Designing a nanobody for the basic face of a YlxR family protein

How does a small binding protein hold on to a surface crowded with positive charge? The target is a YlxR family protein from Chloroflexota, and the site in question carries R13, R19, K24, R49, R71 and K74. Among them sit polar and small residues: Q12, T14, G48, G50 and A72, with the ring of Y52 close by. Lysine and arginine invite acidic partners, but their long, flexible, water-loving side chains are costly to bury unless something pairs with them. A binder here has to answer charge with charge and still fit closely around the rest. All structures and all effects on binding discussed here are computed; nothing was measured in a laboratory.

The target sequence is: MAKKGRRKHIPQRTCVVCRRIFPKREVNRIVRSPEGEVHYDPTGKAPGRGAYLCNDIACWEKAVTGNFLDRALKTKLTPAQRAALQEELERRKALPGQTSRSG

The binder is a nanobody, numbered sequentially along its chain, and its starting sequence is: QVQLQESGGGLVQAGGSLRLSCAASGRTDSIKVAGWFRQAPGKEREFVATILWRSGGTYYTDSVKGRFTISRDNAKNTVYLQMNSLKPDDTAVYYCAADDINLGFPTDEDDYDYWGQGTQVTVSS

Predicted complex (target, then binder):
Amino acid sequence: MAKKGRRKHIPQRTCVVCRRIFPKREVNRIVRSPEGEVHYDPTGKAPGRGAYLCNDIACWEKAVTGNFLDRALKTKLTPAQRAALQEELERRKALPGQTSRSG
Amino acid sequence: QVQLQESGGGLVQAGGSLRLSCAASGRTDSIKVAGWFRQAPGKEREFVATILWRSGGTYYTDSVKGRFTISRDNAKNTVYLQMNSLKPDDTAVYYCAADDINLGFPTDEDDYDYWGQGTQVTVSS
């Protein structure tokens, strides 16, 4: 079978908060669907406009409380959408391998 | 509020060259990034190249690197795709795309809100 997926480089994305550049597989996509729903997209393939966050918890905290996602997604997040993203942030803070250094 | 119109497509023999143009109108002062995508018959639309409007930084898909050059003329609000050493596999409808936010390396369709209607490029063997 041909190795169509073997590539020399991987698309990169900029974290909307820290502005550092990461390989696409190392960032987390937040999507605004064509219908205007904003949610975390673990597949990376949901239709709509994407904005990306690195794995740094501090970047997630700023994204959820500030306007970084609103700017990147060209919308105003509703309180419900922010609450859902806050829940995802809390899951990430509770991951077993994330007994963080200070957080 | 940004309109895009491609031109320059056509029929060309393999090994030949073609230059595509994409003229922007409307709120062109808001453009931060522009790019080209293509869709071959029966396939999904795929990324070809992108250019950051202010810095001029470019990024290309592997299959066109070294053969295609994206450029822009900010004064004319126009994006170009110079296509050299064309292959039959380059046959597709080519779409110009633009966006008013710079998200880094915008290689996905969902990084672009504004789209042209496309121009046909056919490369015969």

This starting design is the first reference. Its third loop, CDR3, is rich in aspartate: D99 and D113 form salt bridges with target R49 and K74, and D100 with K74. Also in CDR3, I101 packs on A72, T107 hydrogen-bonds to R13, and the backbone of F105 hydrogen-bonds to R13. Outside that loop, Y59 in CDR2 packs on H9, and the framework residue D62 hydrogen-bonds to H9. Each variant below changes the reference of the moment, and replaces it only if it ranks higher.

What if the far half of CDR3 is changed by F105D/D110E/D113L? In the reference, F105 offers its backbone to R13, D110 packs on G48, and D113 bridges R49 and K74.
Result: the variant is expected to reduce affinity, so the starting design remains the reference. The model does not place the variant reliably, so its new contacts cannot be read. A likely reason is D113L, since leucine has no charge to offer R49 and K74.

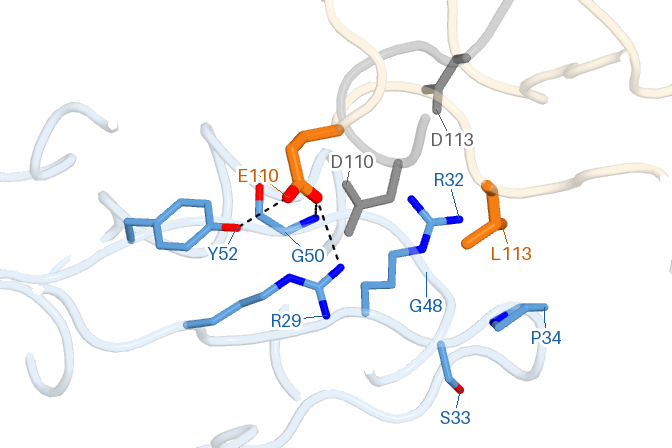
Close-up of the binder mutations D110E and D113L near target G48, G50 and Y52, with the old side chains gray, the new ones orange and the target's residues blue. The close-ups each come from a single predicted structure, whose polar contacts are dashed; the text follows the consensus of the predictions, so the two can differ.

Can other polar or aromatic side chains stand in for the acids? Take D99Q/F105T/D113W. Both D99 and D113 bridge R49 and K74, while F105 holds R13 through its backbone.
Result: the variant ranks lower, and the reference stays. Its pose is again too uncertain to interpret. Glutamine and tryptophan are both uncharged, so the probable cause is the loss of two negative charges facing two positive ones.

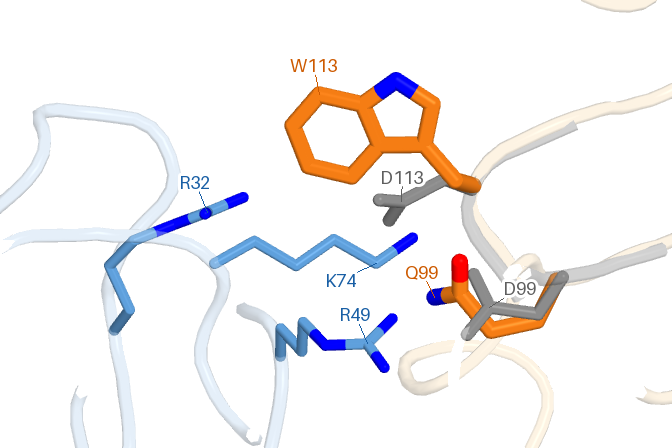
Close-up of the binder mutations D99Q and D113W near target R49 and K74, with the variant laid onto the earlier design's pose.

What about reshaping the middle of the loop with L103I/P106Q/D110G? L103 lies loosely near T14, R49, G50 and A72, P106 has no steady contact with the target, and D110 packs on G48.
Result: this variant is expected to enhance affinity, and it becomes the new reference. I103 now sits near T14, R19 and A72, Q106 still has no steady contact, and G110 only grazes R49. These contacts do not explain the gain, and the three mutations arrive together, so none can be credited alone.

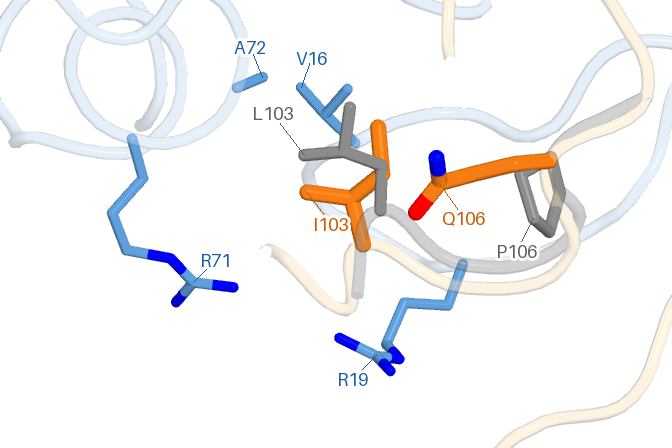
Close-up of the binder mutations L103I and P106Q near target R19, R71 and A72, with the old binder laid onto the new pose.

If the site is basic, does more acid help? Try I103Y/F105D/G110E on the new reference, where I103 sits near T14, R19 and A72, F105 lies near T14, and G110 is beside R49.
Result: the variant is computed to be unfavorable, and the reference holds. No trustworthy pose shows why. Two added negative charges do not rescue it, which suggests that charge alone is not enough.

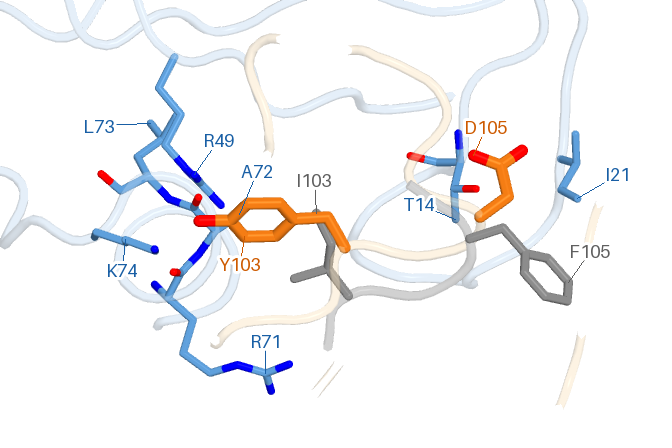
Close-up of the binder mutations I103Y and F105D near target T14, R49, A72 and K74, with the variant laid onto the earlier design's pose.

Would bulkier, less polar side chains grip better, as in I103Y/G110Y/D111L? I103 and G110 keep the loose contacts just described, and D111 lies near R49, G50 and Y52.
Result: the variant ranks far lower and is set aside. Its contacts cannot be read with confidence. Tyrosine is much larger than either isoleucine or glycine, so crowding is a possible reason.

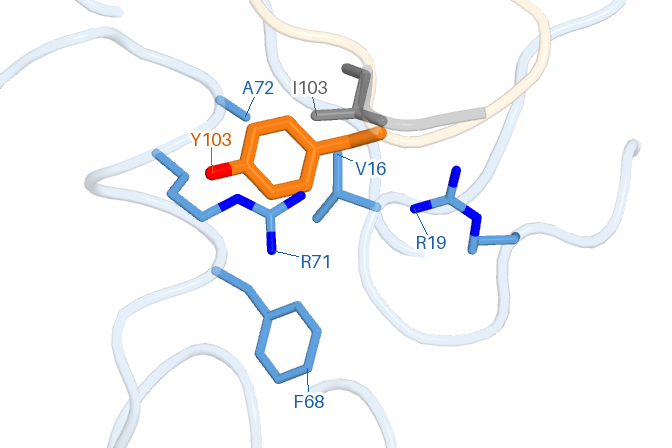
Close-up of the binder mutation I103Y near target R19, R71 and A72, with the variant laid onto the earlier design's pose.

How exact must an acidic residue be? Consider S55G/D108E/D113L. S55, in CDR2, has no steady contact. In the reference, D108 forms a salt bridge with R13 and a hydrogen bond to Y52, and D113 bridges R49 and K74.
Result: affinity is expected to fall sharply, and the reference is kept. The model gives no dependable view of the new interface. D108E preserves charge but D113L removes it, so the missing charge at 113 is the simpler suspect.

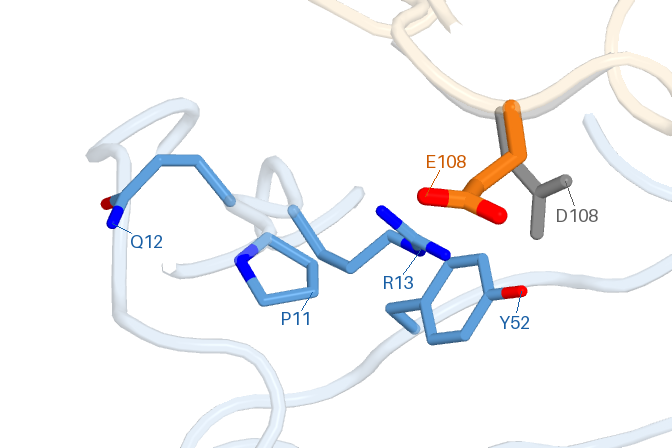
Close-up of the binder mutation D108E near target R13 and Y52, with the variant laid onto the earlier design's pose.

Could a large ring at 108 and a basic residue at 110 work, in D108W/G110K/Y112F? D108 pairs with R13 and Y52, while G110 and Y112 both lie lightly against R49.
Result: the variant is computed to be strongly unfavorable and is not carried forward. Its placement is unreliable. Tryptophan cannot form D108's salt bridge, and that loss probably contributes.

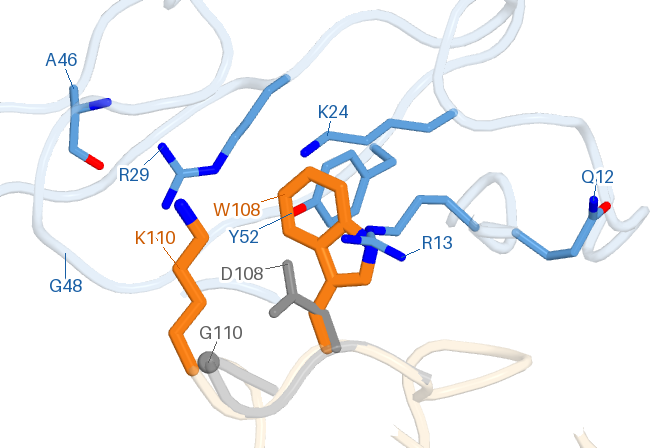
Close-up of the binder mutations D108W and G110K near target R13, K24, G48 and Y52, with the variant laid onto the earlier design's pose.

Does N102Y/T107S/D113L fare differently? N102 is close to R19, T107 is close to R13, and D113 holds its salt bridges with R49 and K74.
Result: it ranks far lower, leaving the reference unchanged. The variant's own contacts remain unclear. T107S is a modest change, whereas D113L again deletes a charge opposite two basic residues, which is the likelier source of harm.

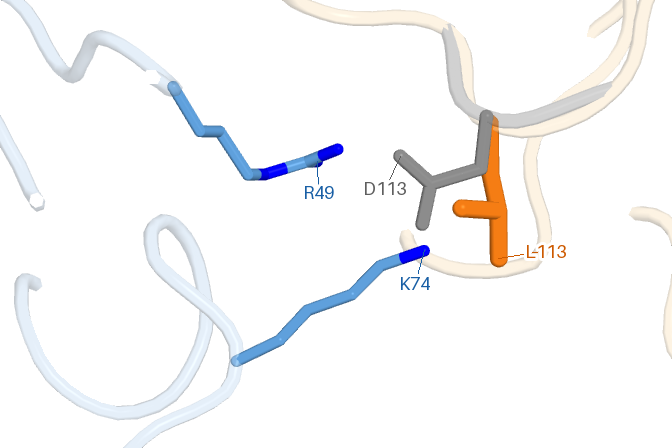
Close-up of the binder mutation D113L near target R49 and K74, with the variant laid onto the earlier design's pose.

What if an acid becomes its neutral look-alike, in D100N/I103G/T107I? D100 bridges K74, I103 lies near T14, R19 and A72, and T107 is near R13.
Result: the variant is expected to hurt affinity badly, and the reference survives. The pose is not dependable. Asparagine is nearly the same size as aspartate but uncharged, so losing the pairing with K74 is a reasonable explanation, though I103G may share the blame.

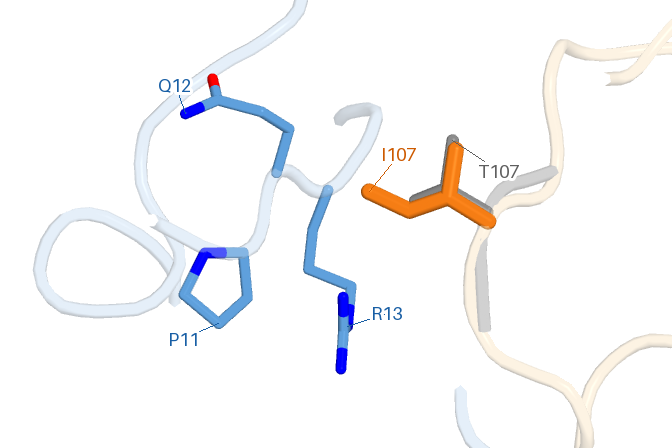
Close-up of the binder mutation T107I near target P11, Q12 and R13, with the variant laid onto the earlier design's pose.

Can N102L/F105P/D108S improve the loop? N102 sits by R19, F105 by T14, and D108 engages R13 and Y52.
Result: a large predicted loss, and no change of reference. The new contacts cannot be trusted. Serine is polar but has no charge, so it cannot replace the salt bridge to R13, a plausible part of the cost.

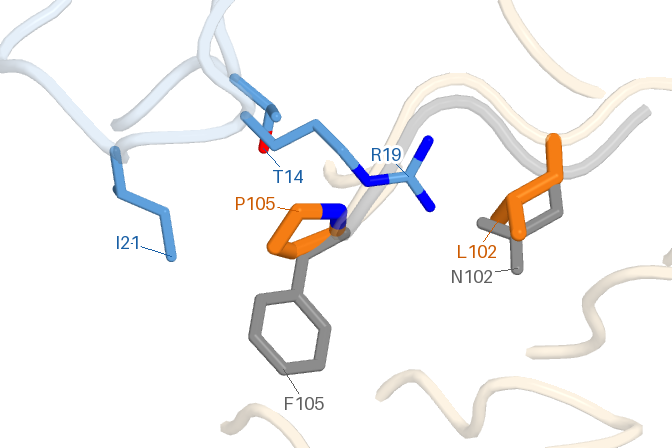
Close-up of the binder mutations N102L and F105P near target T14 and R19, with the variant laid onto the earlier design's pose.

Suppose one acid is lost and its neighbor is lengthened, in D99Y/D100E/T107Y. D99 bridges R49 and K74, D100 bridges K74, and T107 rests near R13.
Result: the variant ranks far lower, so the reference stands. Its interface is not resolved with confidence. D100E keeps its charge while D99Y does not, which makes the lost charge at 99 a likely contributor.

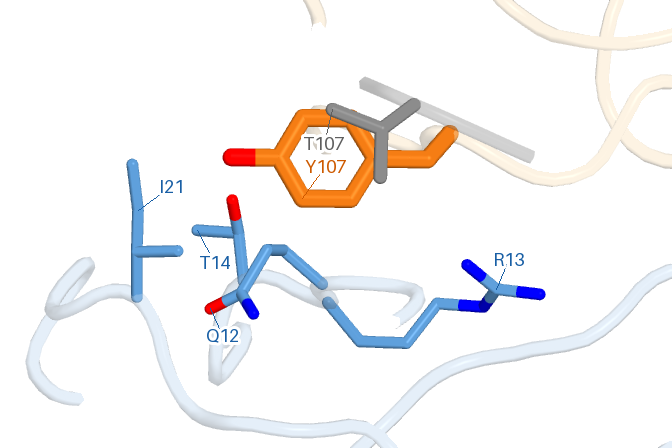
Close-up of the binder mutation T107Y near target Q12, R13 and T14, with the variant laid onto the earlier design's pose.

Can an acid be moved rather than removed? N102P/I103E/D108T places one at 103, near T14, R19 and A72, and takes one from 108, where it pairs with R13 and Y52. N102 starts near R19.
Result: the variant is expected to reduce affinity, and the reference stays in place. The modelled pose is too doubtful to show whether E103 finds R19. The new acid evidently does not make up for the other changes, perhaps because R13 loses its charged partner.

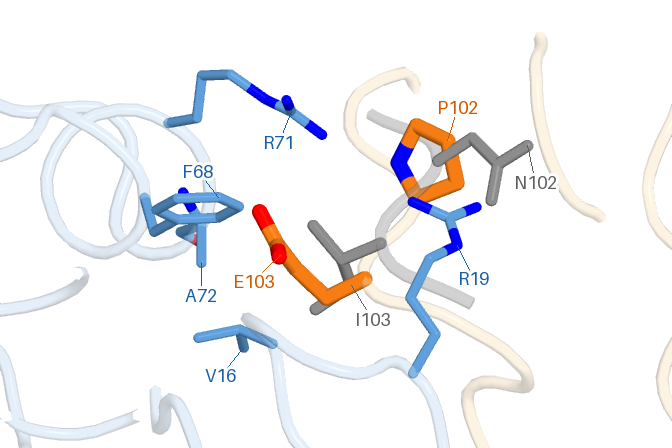
Close-up of the binder mutations N102P and I103E near target R19, R71 and A72, with the variant laid onto the earlier design's pose.

What do N102D/I103L/D111Y do together? N102 lies near R19, I103 near T14, R19 and A72, and D111 near R49, G50 and Y52.
Result: the predicted affinity is essentially unchanged, so the reference is retained. Here the contacts can be read. D102 forms a salt bridge with R19 and also a backbone hydrogen bond to it, and L103 packs on A72. Y111 packs on G50, A51 and Y52, hydrogen-bonds through its side chain to the backbone of G50, and through its own backbone to R49. Why these additions bring no net gain is not visible in the contacts.

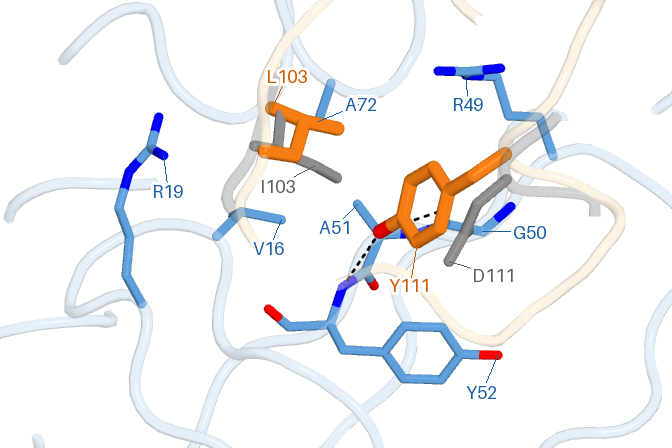
Close-up of the binder mutations I103L and D111Y near target R19, R49, G50, Y52 and A72.

Is the K74 side of the site tolerant of Y59L/D100Y/I101Q? Y59 is now only near Q12, D100 bridges K74, and I101 packs on K74.
Result: the variant is computed to be highly unfavorable and is dropped. No firm pose emerges. Tyrosine at 100 is uncharged, so K74 probably loses an ionic partner.

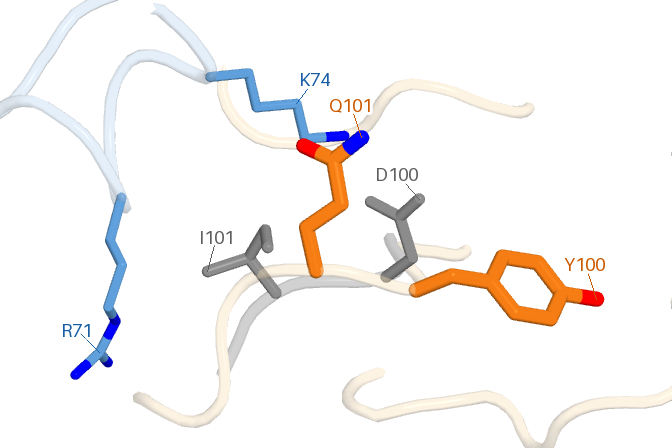
Close-up of the binder mutations D100Y and I101Q near target R71 and K74, with the variant laid onto the earlier design's pose.

What about a stiffer, bulkier loop, D100T/T107P/G110F? D100 bridges K74, T107 is near R13, and G110 is near R49.
Result: the variant ranks lower, and the reference remains. Its contacts are uncertain. D100T removes another negative charge, which is enough to suggest a cause without settling the roles of P107 and F110.

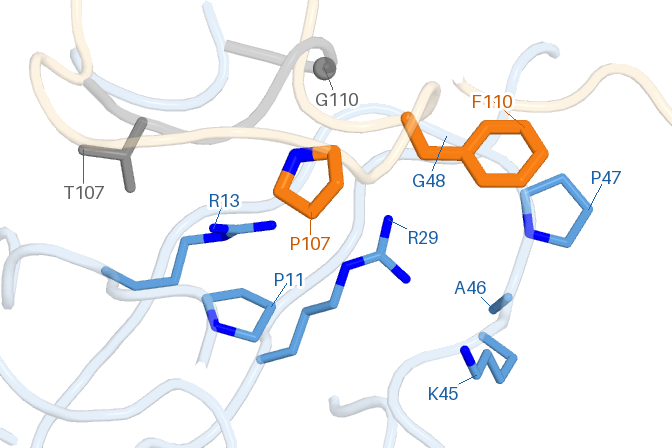
Close-up of the binder mutations T107P and G110F near target P11, R13, P47 and G48.

Does a basic residue belong in G104A/T107R/D108E? G104 lies near T14 and R19, T107 near R13, and D108 pairs with R13 and Y52.
Result: affinity is expected to drop substantially, and the reference is untouched. The pose cannot be relied on. R107 brings positive charge toward R13, so repulsion is a likely problem.

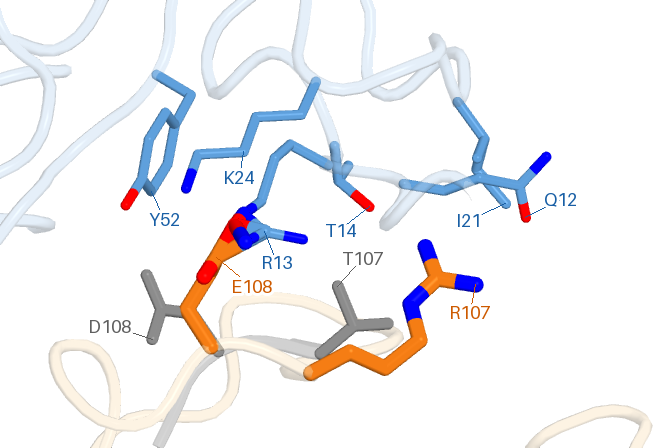
Close-up of the binder mutations T107R and D108E near target R13, K24 and Y52, with the variant laid onto the earlier design's pose.

And what of V33I/F105D/T107P? V33, in CDR1, has no steady contact, F105 sits near T14, and T107 sits near R13.
Result: the variant is expected to enhance affinity greatly and becomes the reference. D105 hydrogen-bonds to H9, packs on H9 and Q12, and meets the backbone of Q12 through both its side chain and its own backbone. P107 stays near R13, and I33 still has no steady contact. Elsewhere, I103 packs on R13, while Q106 packs on P11 and makes a backbone hydrogen bond to R13. The small, polar D105 probably suits this polar stretch, but the mutations are not separated, so the credit is shared.

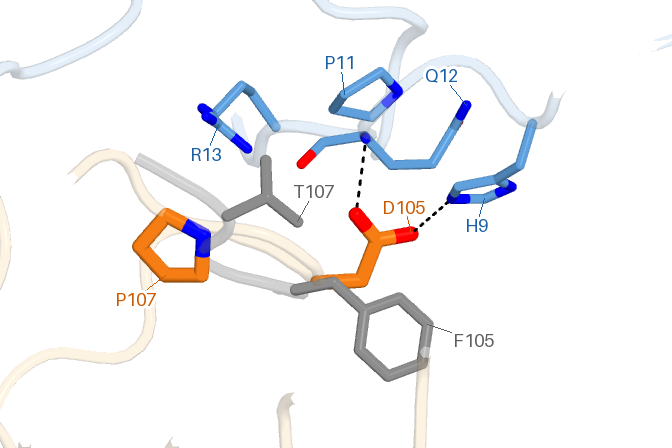
Close-up of the binder mutations F105D and T107P near target H9, P11, Q12 and R13, with the old binder laid onto the new pose.

This last variant is the best design overall, predicted to be far better than the start, with moderate confidence in its modelled interface: QVQLQESGGGLVQAGGSLRLSCAASGRTDSIKIAGWFRQAPGKEREFVATILWRSGGTYYTDSVKGRFTISRDNAKNTVYLQMNSLKPDDTAVYYCAADDINIGDQPDEGDYDYWGQGTQVTVSS

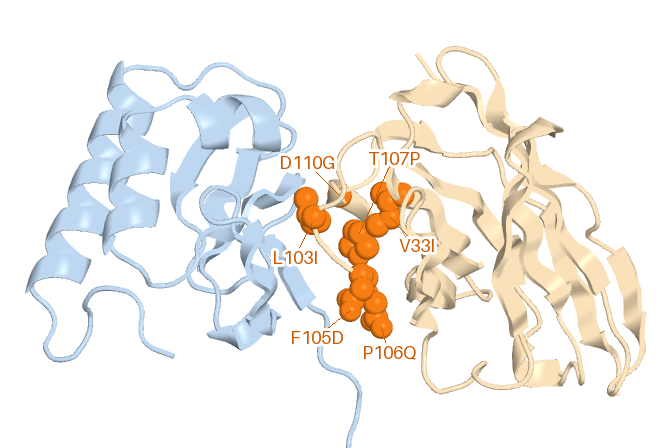
The whole final complex, with the target pale blue, the binder pale orange and the side chains that differ from the start shown as orange spheres.

What, then, does this target want from a binder? The predictions favor a CDR3 whose acids each have a basic partner. D99 and D113 serve R49 and K74, D100 serves K74, and D108 serves R13 and K24. Every variant that alters one of these four positions ranks lower, including those with glutamate at 100 or 108, so keeping aspartate is the safest choice. Those mutations always come in company, however, so the cost of each is not isolated.

Between the acids, position 101 favors a greasy side chain that packs on A72 and K74, though only one replacement is tried. Position 103 favors a medium-sized greasy one: isoleucine is in the best design and leucine holds level in its variant, while tyrosine, glycine and glutamate appear only in variants that lose. At 110, glycine is the better-supported choice, as larger replacements all sit in losing variants.

Position 105 teaches caution. D105 appears in two losing variants and in the best one, so its value seems to depend on its surroundings. P107 likewise appears on both sides. What the predictions advise against is trading a paired aspartate for a neutral side chain, bringing positive charge toward R13 or R49, or assuming that extra acid or extra contacts must improve binding.